Q: What is the target, and where is its site?

A: It is Discriminator of mRNA degradation, or possibly one domain of it. The site spans strands and loops carrying hydrophobic, polar and charged residues.

Q: The target sequence is: MSRLNFTGKKVKVKSSGKCMLSVWRFDEDREYEILMDRQNDLHISDNRCLALCLCITEDGKRLYALGVESIYSIEVIK

The starting binder, a nanobody, is: QVQLVETGGGLVQPGGSLRLSCTASGFTFSTSVMTWYRQAPGKQRELVAVILPDGKEKNYTDSVRGRFTISRDNTKNMVYLQMNSLKPEDTAVYYCNVASKNSWGQGTQVTVSS

This is the structural model for those sequences.
Amino acid sequence: MSRLNFTGKKVKVKSSGKCMLSVWRFDEDREYEILMDRQNDLHISDNRCLALCLCITEDGKRLYALGVESIYSIEVIK
Amino acid sequence: QVQLVETGGGLVQPGGSLRLSCTASGFTFSTSVMTWYRQAPGKQRELVAVILPDGKEKNYTDSVRGRFTISRDNTKNMVYLQMNSLKPEDTAVYYCNVASKNSWGQGTQVTVSS
């Protein structure tokens, strides 16, 4: 699976309810667009335009929030 | 290319202090969210602290709140972690990171032991 298969798709961000570390602001009902930067890294921008890196799982089918997987889960939307 | 170099780790006694430094290059540092993570032997990597680009908005995991302070110097492209009142459970390899990038340095070992 290439990163191009995710670029332009939307995600929803679910919080574990332990948002004490979060400086990112995401609404659970809001969709966020997956973008690719010049280094071919995927990210979304939060409600204040702060970027959060997304990585692709080894099977190529899901995304996770790098380094904060215990706080945020990522749901890809068509 | 993104490069992150962590320094300042070492062996300290409980109650001691260390100051970690991270030198960053290969990206626009002044507009990036910077983080510290740690990974203890046999455990998953955990987020410790986060700092926004202007250096004013910060946050910490509960286990370090009040003991650790993250800071940054945008003129030197450096991030710091001041660790006070260290406990044995703080023993880990510490990594700085750029929240928008999947890039890691080698880390710096912190060992808190009597």

How should I read the results?

A: The structures are computed, so every binding effect is a prediction, not a measurement. Numbering runs sequentially along each chain. Each mutant is compared with the baseline, the best design so far. The first baseline has no reliable pose.

Q: For binding, is Ser100→Leu in CDR3 an upgrade or a downgrade?

A: A predicted upgrade, and the new baseline. Leu100 rests against target Trp24, Leu52 and Val68, and covering this hydrophobic patch probably helps the binder settle.

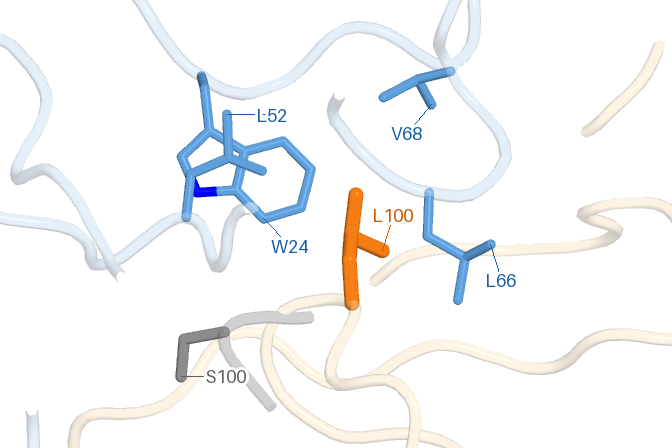
Ser100→Leu near target Trp24, Leu52 and Val68, with the old binder overlaid on the new pose (old side chain gray, new orange, target blue). Only one of the repeated predictions is pictured each time, with dashes for its possible hydrogen bonds; the text counts only contacts that most of the models share.

Q: Is Thr31→Val in CDR1 enhancing, neutral or detrimental?

A: Strongly detrimental to predicted affinity. Thr31 only grazes target Leu50, yet the mutant has no dependable pose. That faint contact doesn't explain the loss.

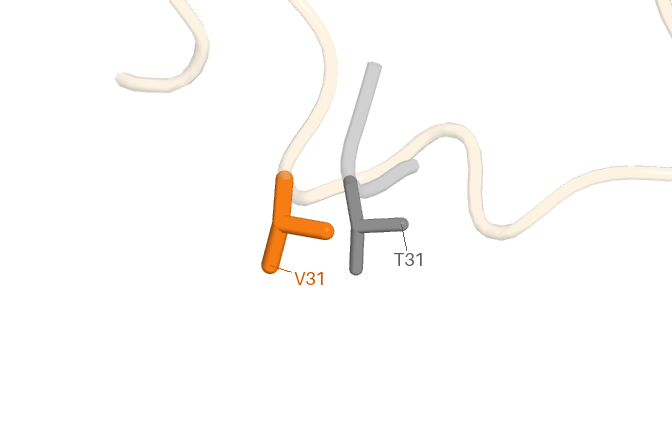
Thr31→Val, with no target residue close enough to draw.

Q: With Gly26→Thr and Phe27→Glu in CDR1, plus Leu100→Gly, would binding get stronger?

A: Yes, it is predicted to, and all three carry forward. Phe27 has no steady partner, whereas Glu27 forms a salt bridge with target Arg38 and hydrogen-bonds to its backbone, despite lying against the like-charged Asp37. Thr26 gives up a backbone bond to target Gln39, and Gly100 gives up leucine's packing.

The pose shifts, bringing backbone bonds from binder Ser25 and Thr31 to target Gln39 and Ala51, respectively. No single mutation can take the credit.

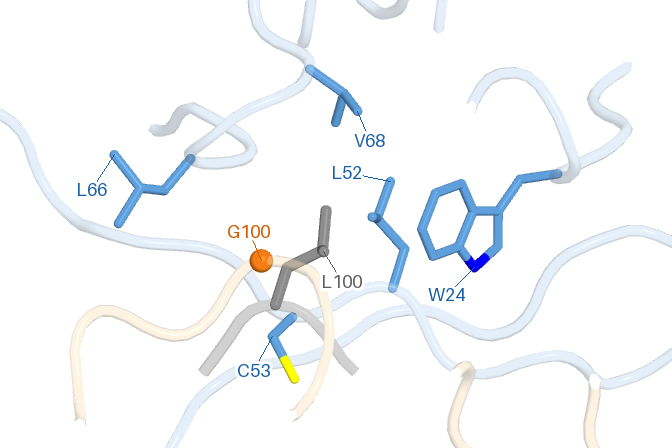
Leu100→Gly near target Trp24, Cys53 and Leu66.

Q: Would Gly100→Thr be a step backward?

A: Yes, modelled binding worsens. Thr100 makes more contact than glycine, meeting target Trp24 and Leu52 and bonding to the Cys53 backbone. But the pose moves, and CDR1 loses hydrogen bonds to target Arg38 and Gln39, which may outweigh the local gain.

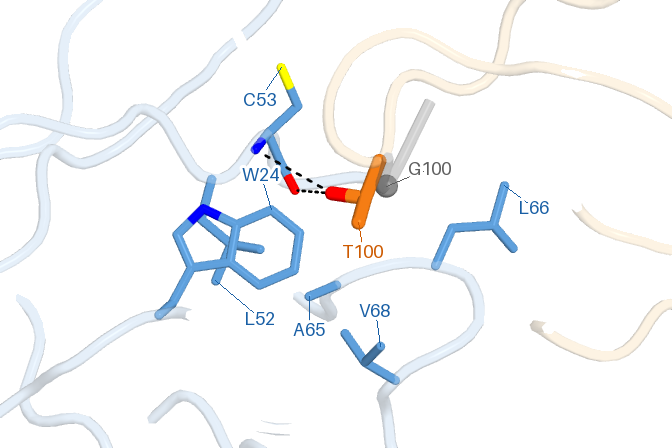
Gly100→Thr near target Trp24, Leu52 and Cys53.

Q: Is Glu27→Phe with Gly100→Thr and Lys101→Glu an upgrade or a downgrade?

A: A large predicted downgrade, with no credible pose. In the baseline, Glu27 pairs with target Arg38 and Lys101 with target Asp41. Removing one charge and reversing the other plausibly adds to the cost of Thr100.

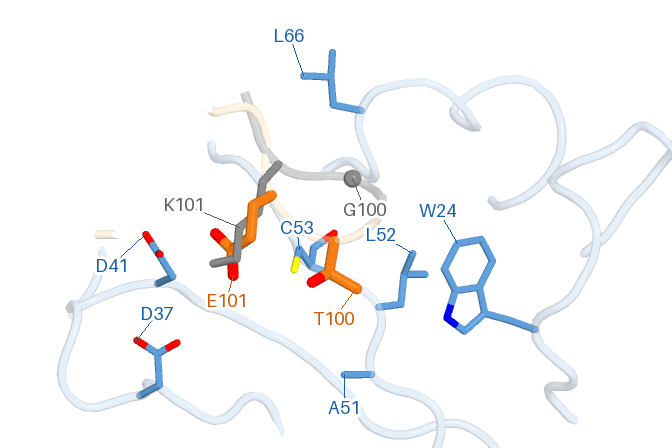
Lys101→Glu and Gly100→Thr overlaid on the earlier pose, near target Trp24, Asp41 and Cys53.

Q: How would you classify Thr26→Gln with Thr31→Val?

A: As enhancing in the prediction, so both join the baseline. Gln26 brushes target Asp41 and Cys53 as well as Asp37 and Gln39, while Val31 keeps the backbone bond to target Ala51. Binder Glu27 and Gly100 gain backbone bonds to target Gln39 and Leu66, respectively. Val31 is harmful in the earlier setting, so its effect seems to depend on the pose and neighbors.

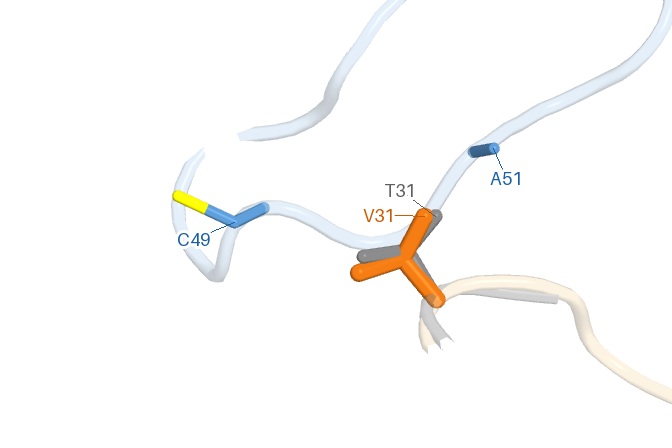
Thr31→Val near target Cys49 and Ala51.

Q: If the binder carried Glu27→Phe alone, would it bind more strongly?

A: No, predicted binding weakens sharply. The ring still lies against target Asp37 and Arg38, but cannot supply the salt bridge or the hydrogen bond to Arg38's backbone. Packing alone appears insufficient here.

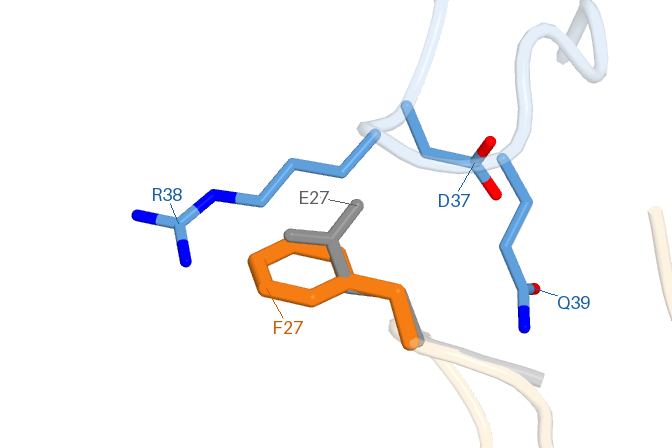
Glu27→Phe near target Asp37, Arg38 and Gln39.

Q: Would Glu27→Met with Gly100→Ala set the binder back?

A: Yes, computed binding is far worse. Met27 finds no steady partner, and Ala100 loses the backbone bond to target Leu66. The pose shifts, also breaking the bond between binder Val31 and target Ala51. Either mutation could be responsible.

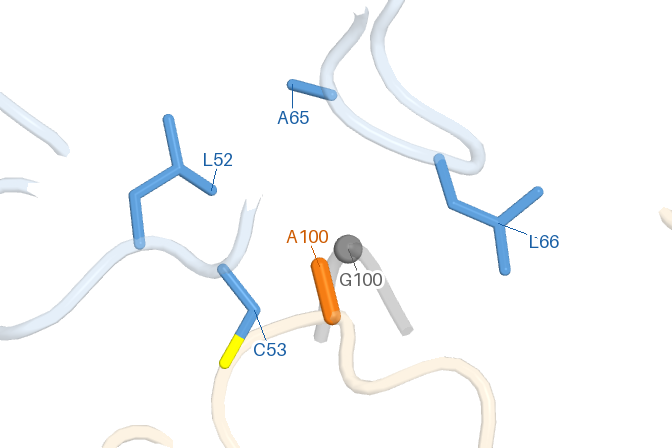
Gly100→Ala near target Leu52, Cys53 and Leu66.

Q: In CDR2, is Val50→Ile with Asp54→Ser an upgrade or a downgrade?

A: An expected upgrade, and both are kept. Ile50 sits against target Met20 and Leu21 just as valine does, and neither residue at binder position 54 has a steady contact. Some packing elsewhere even disappears, so the contacts leave this gain unexplained.

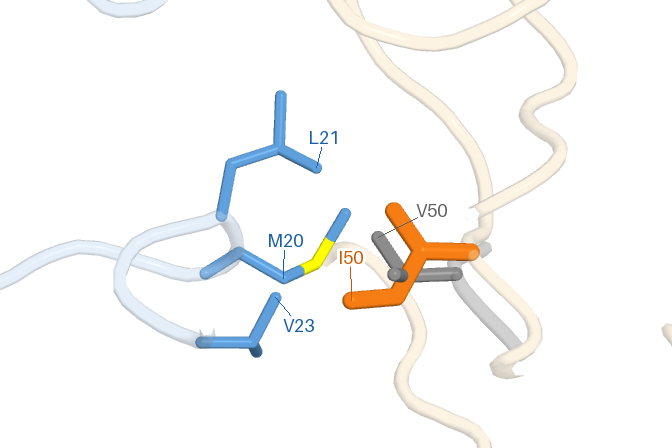
Val50→Ile near target Met20, Leu21 and Val23.

Q: Is Glu27→Asp with Ile50→Val enhancing, neutral or detrimental?

A: Very detrimental, as modelled. Asp27 still bonds to the backbone of target Arg38, but loses the salt bridge and the packing against target Asp37, perhaps because it is one carbon shorter. Val50 retains its partners, though that reversion may contribute.

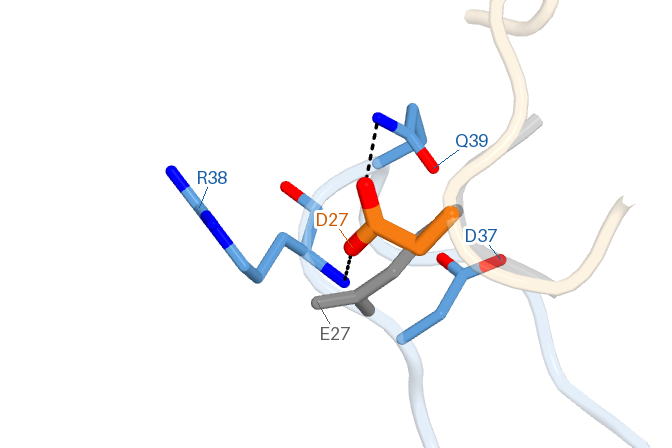
Glu27→Asp near target Asp37, Arg38 and Gln39.

Q: Would Glu27→His with Val98→Gly in CDR3 strengthen binding?

A: No, it is predicted to weaken greatly, and no convincing pose emerges. The mutations remove both the glutamate that holds target Arg38 and the valine that covers target Cys53, so their effects can't be separated.

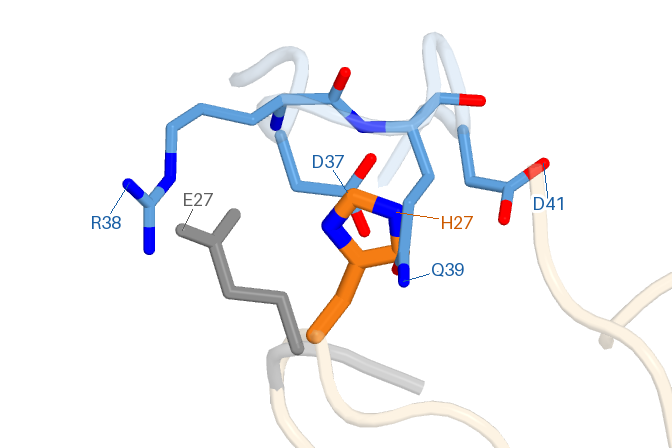
Glu27→His overlaid on the earlier pose, near target Asp37, Arg38 and Gln39.

Q: Would Ala99→His be a step backward?

A: Yes, a long one for predicted binding. Ala99 nestles against target Trp24, while the mutant has no reliable pose. There may be room for a methyl group but not a ring.

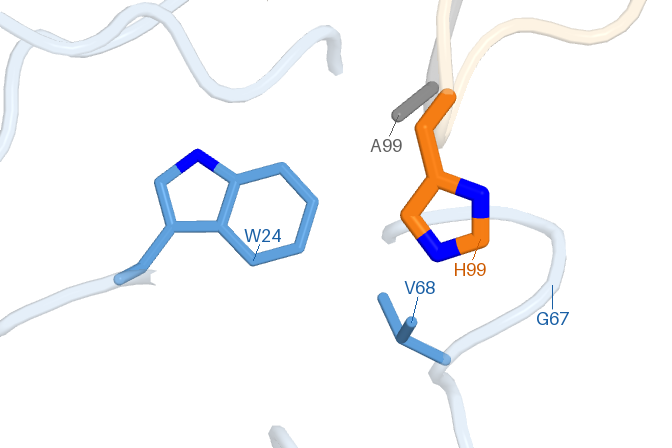
Ala99→His near target Trp24, Gly67 and Val68.

Q: Is Glu27→Gln with Lys101→Val an upgrade or a downgrade?

A: A steep computed downgrade, leaving the pose uncertain. The charges that pair with target Arg38 and Asp41 both vanish, and losing them together may be too costly.

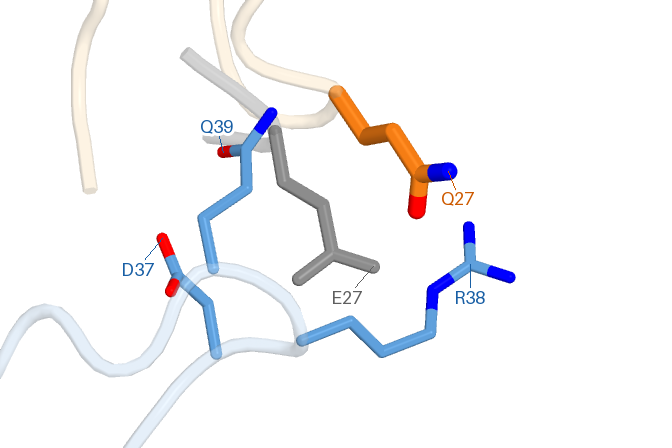
Glu27→Gln overlaid on the earlier pose, near target Asp37, Arg38 and Gln39.

Q: How would you classify Glu27→Thr with Ser32→Leu, both in CDR1?

A: As severely detrimental to modelled affinity. Thr27 only skims target Arg38 and Gln39, probably lacking glutamate's reach. Leu32 offers little in return, swapping a faint contact with target Ala51 for one with Cys53.

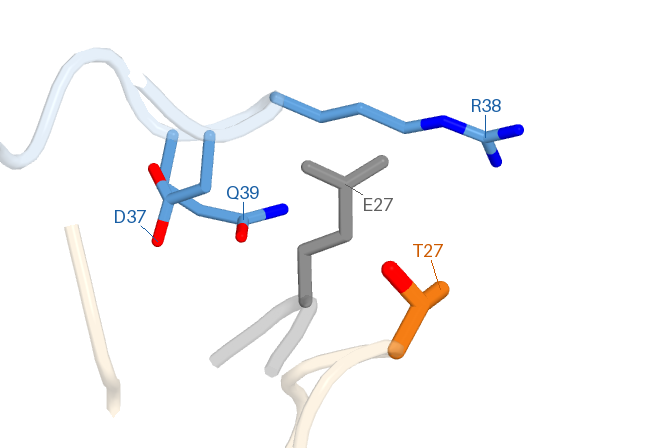
Glu27→Thr near target Asp37, Arg38 and Gln39.

Q: With Gln26→Arg and, in CDR2, Asn59→Tyr, would binding get stronger?

A: No, it is expected to weaken. Arg26 turns light contacts into salt bridges with target Asp37 and Asp41, and Tyr59 meets target Met20 as asparagine does. However, binder Ser25 loses its backbone bond to target Gln39. The new bridges may not repay that loss and the cost of stripping water from charges, or tyrosine may fit less well.

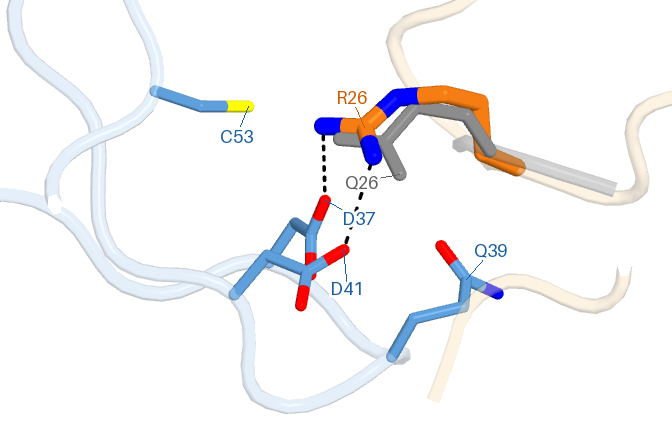
Gln26→Arg near target Asp37, Gln39 and Asp41.

Q: Would Val31→Ile with Ala99→Tyr be a setback?

A: Yes, a major predicted one, with no trustworthy pose. As with histidine, a ring at binder position 99 may crowd target Trp24, although Ile31 could also disturb the backbone bond to target Ala51.

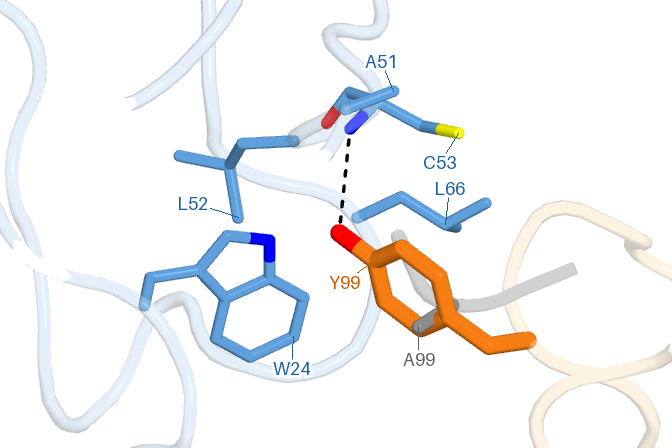
Ala99→Tyr near target Trp24, Leu52 and Leu66.

Q: Is Glu27→Gln with Ile50→Leu an upgrade or a downgrade?

A: Neither; the prediction is a sideways move, and the baseline stays. Gln27 loses the salt bridge but still lies against target Asp37 and Arg38 and bonds to the latter's backbone. Binder Leu50 keeps contact with target Met20 and Leu21. Length and hydrogen bonding may matter more than charge at position 27, especially as glutamine avoids repelling target Asp37. This also casts suspicion on Lys101→Val in the earlier Gln27 mutant.

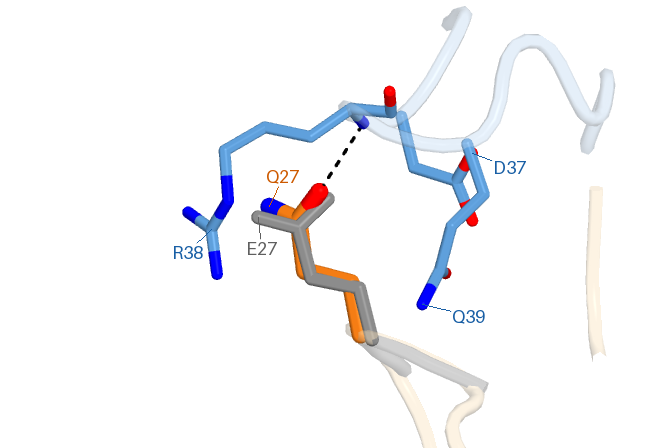
Glu27→Gln near target Asp37, Arg38 and Gln39.

Q: Which design is best overall?

A: The one carrying Gly26→Gln, Phe27→Glu, Thr31→Val, Val50→Ile, Asp54→Ser and Ser100→Gly. It is predicted to bind far better than the start, with a confidently modelled interface.

Its sequence is: QVQLVETGGGLVQPGGSLRLSCTASQETFSVSVMTWYRQAPGKQRELVAIILPSGKEKNYTDSVRGRFTISRDNTKNMVYLQMNSLKPEDTAVYYCNVAGKNSWGQGTQVTVSS

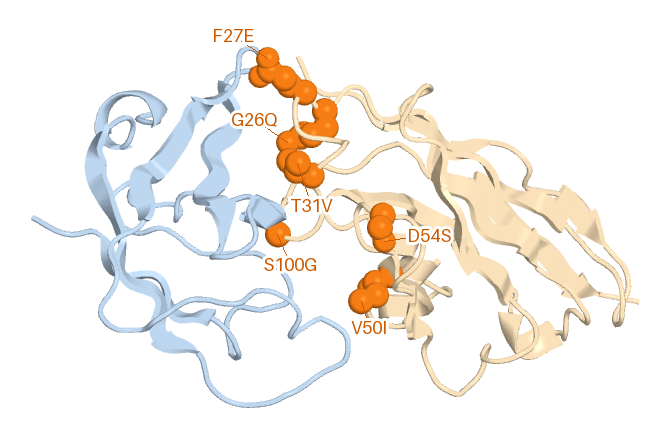
The final complex, with the target pale blue, the binder pale orange and side chains that differ from the start as orange spheres.

Q: What does this target want from a binder?

A: The predictions favor a hydrogen-bonding side chain of glutamate's length at binder position 27, facing target Arg38, and Lys101 opposite target Asp41. They favor small CDR3 residues, with Ala99 against target Trp24 and, in the final pose, Gly100 bonded to target Leu66. Backbone bonds from binder Ser25 and Val31 support CDR1, while hydrophobic Ile50 covers target Met20 and Leu21, and binder Val98 covers target Cys53.

They argue against rings at 99, short or nonpolar side chains at 27, and probably removing the positive charge at 101. Extra contacts also look unhelpful when they come at the expense of CDR1's hydrogen bonds.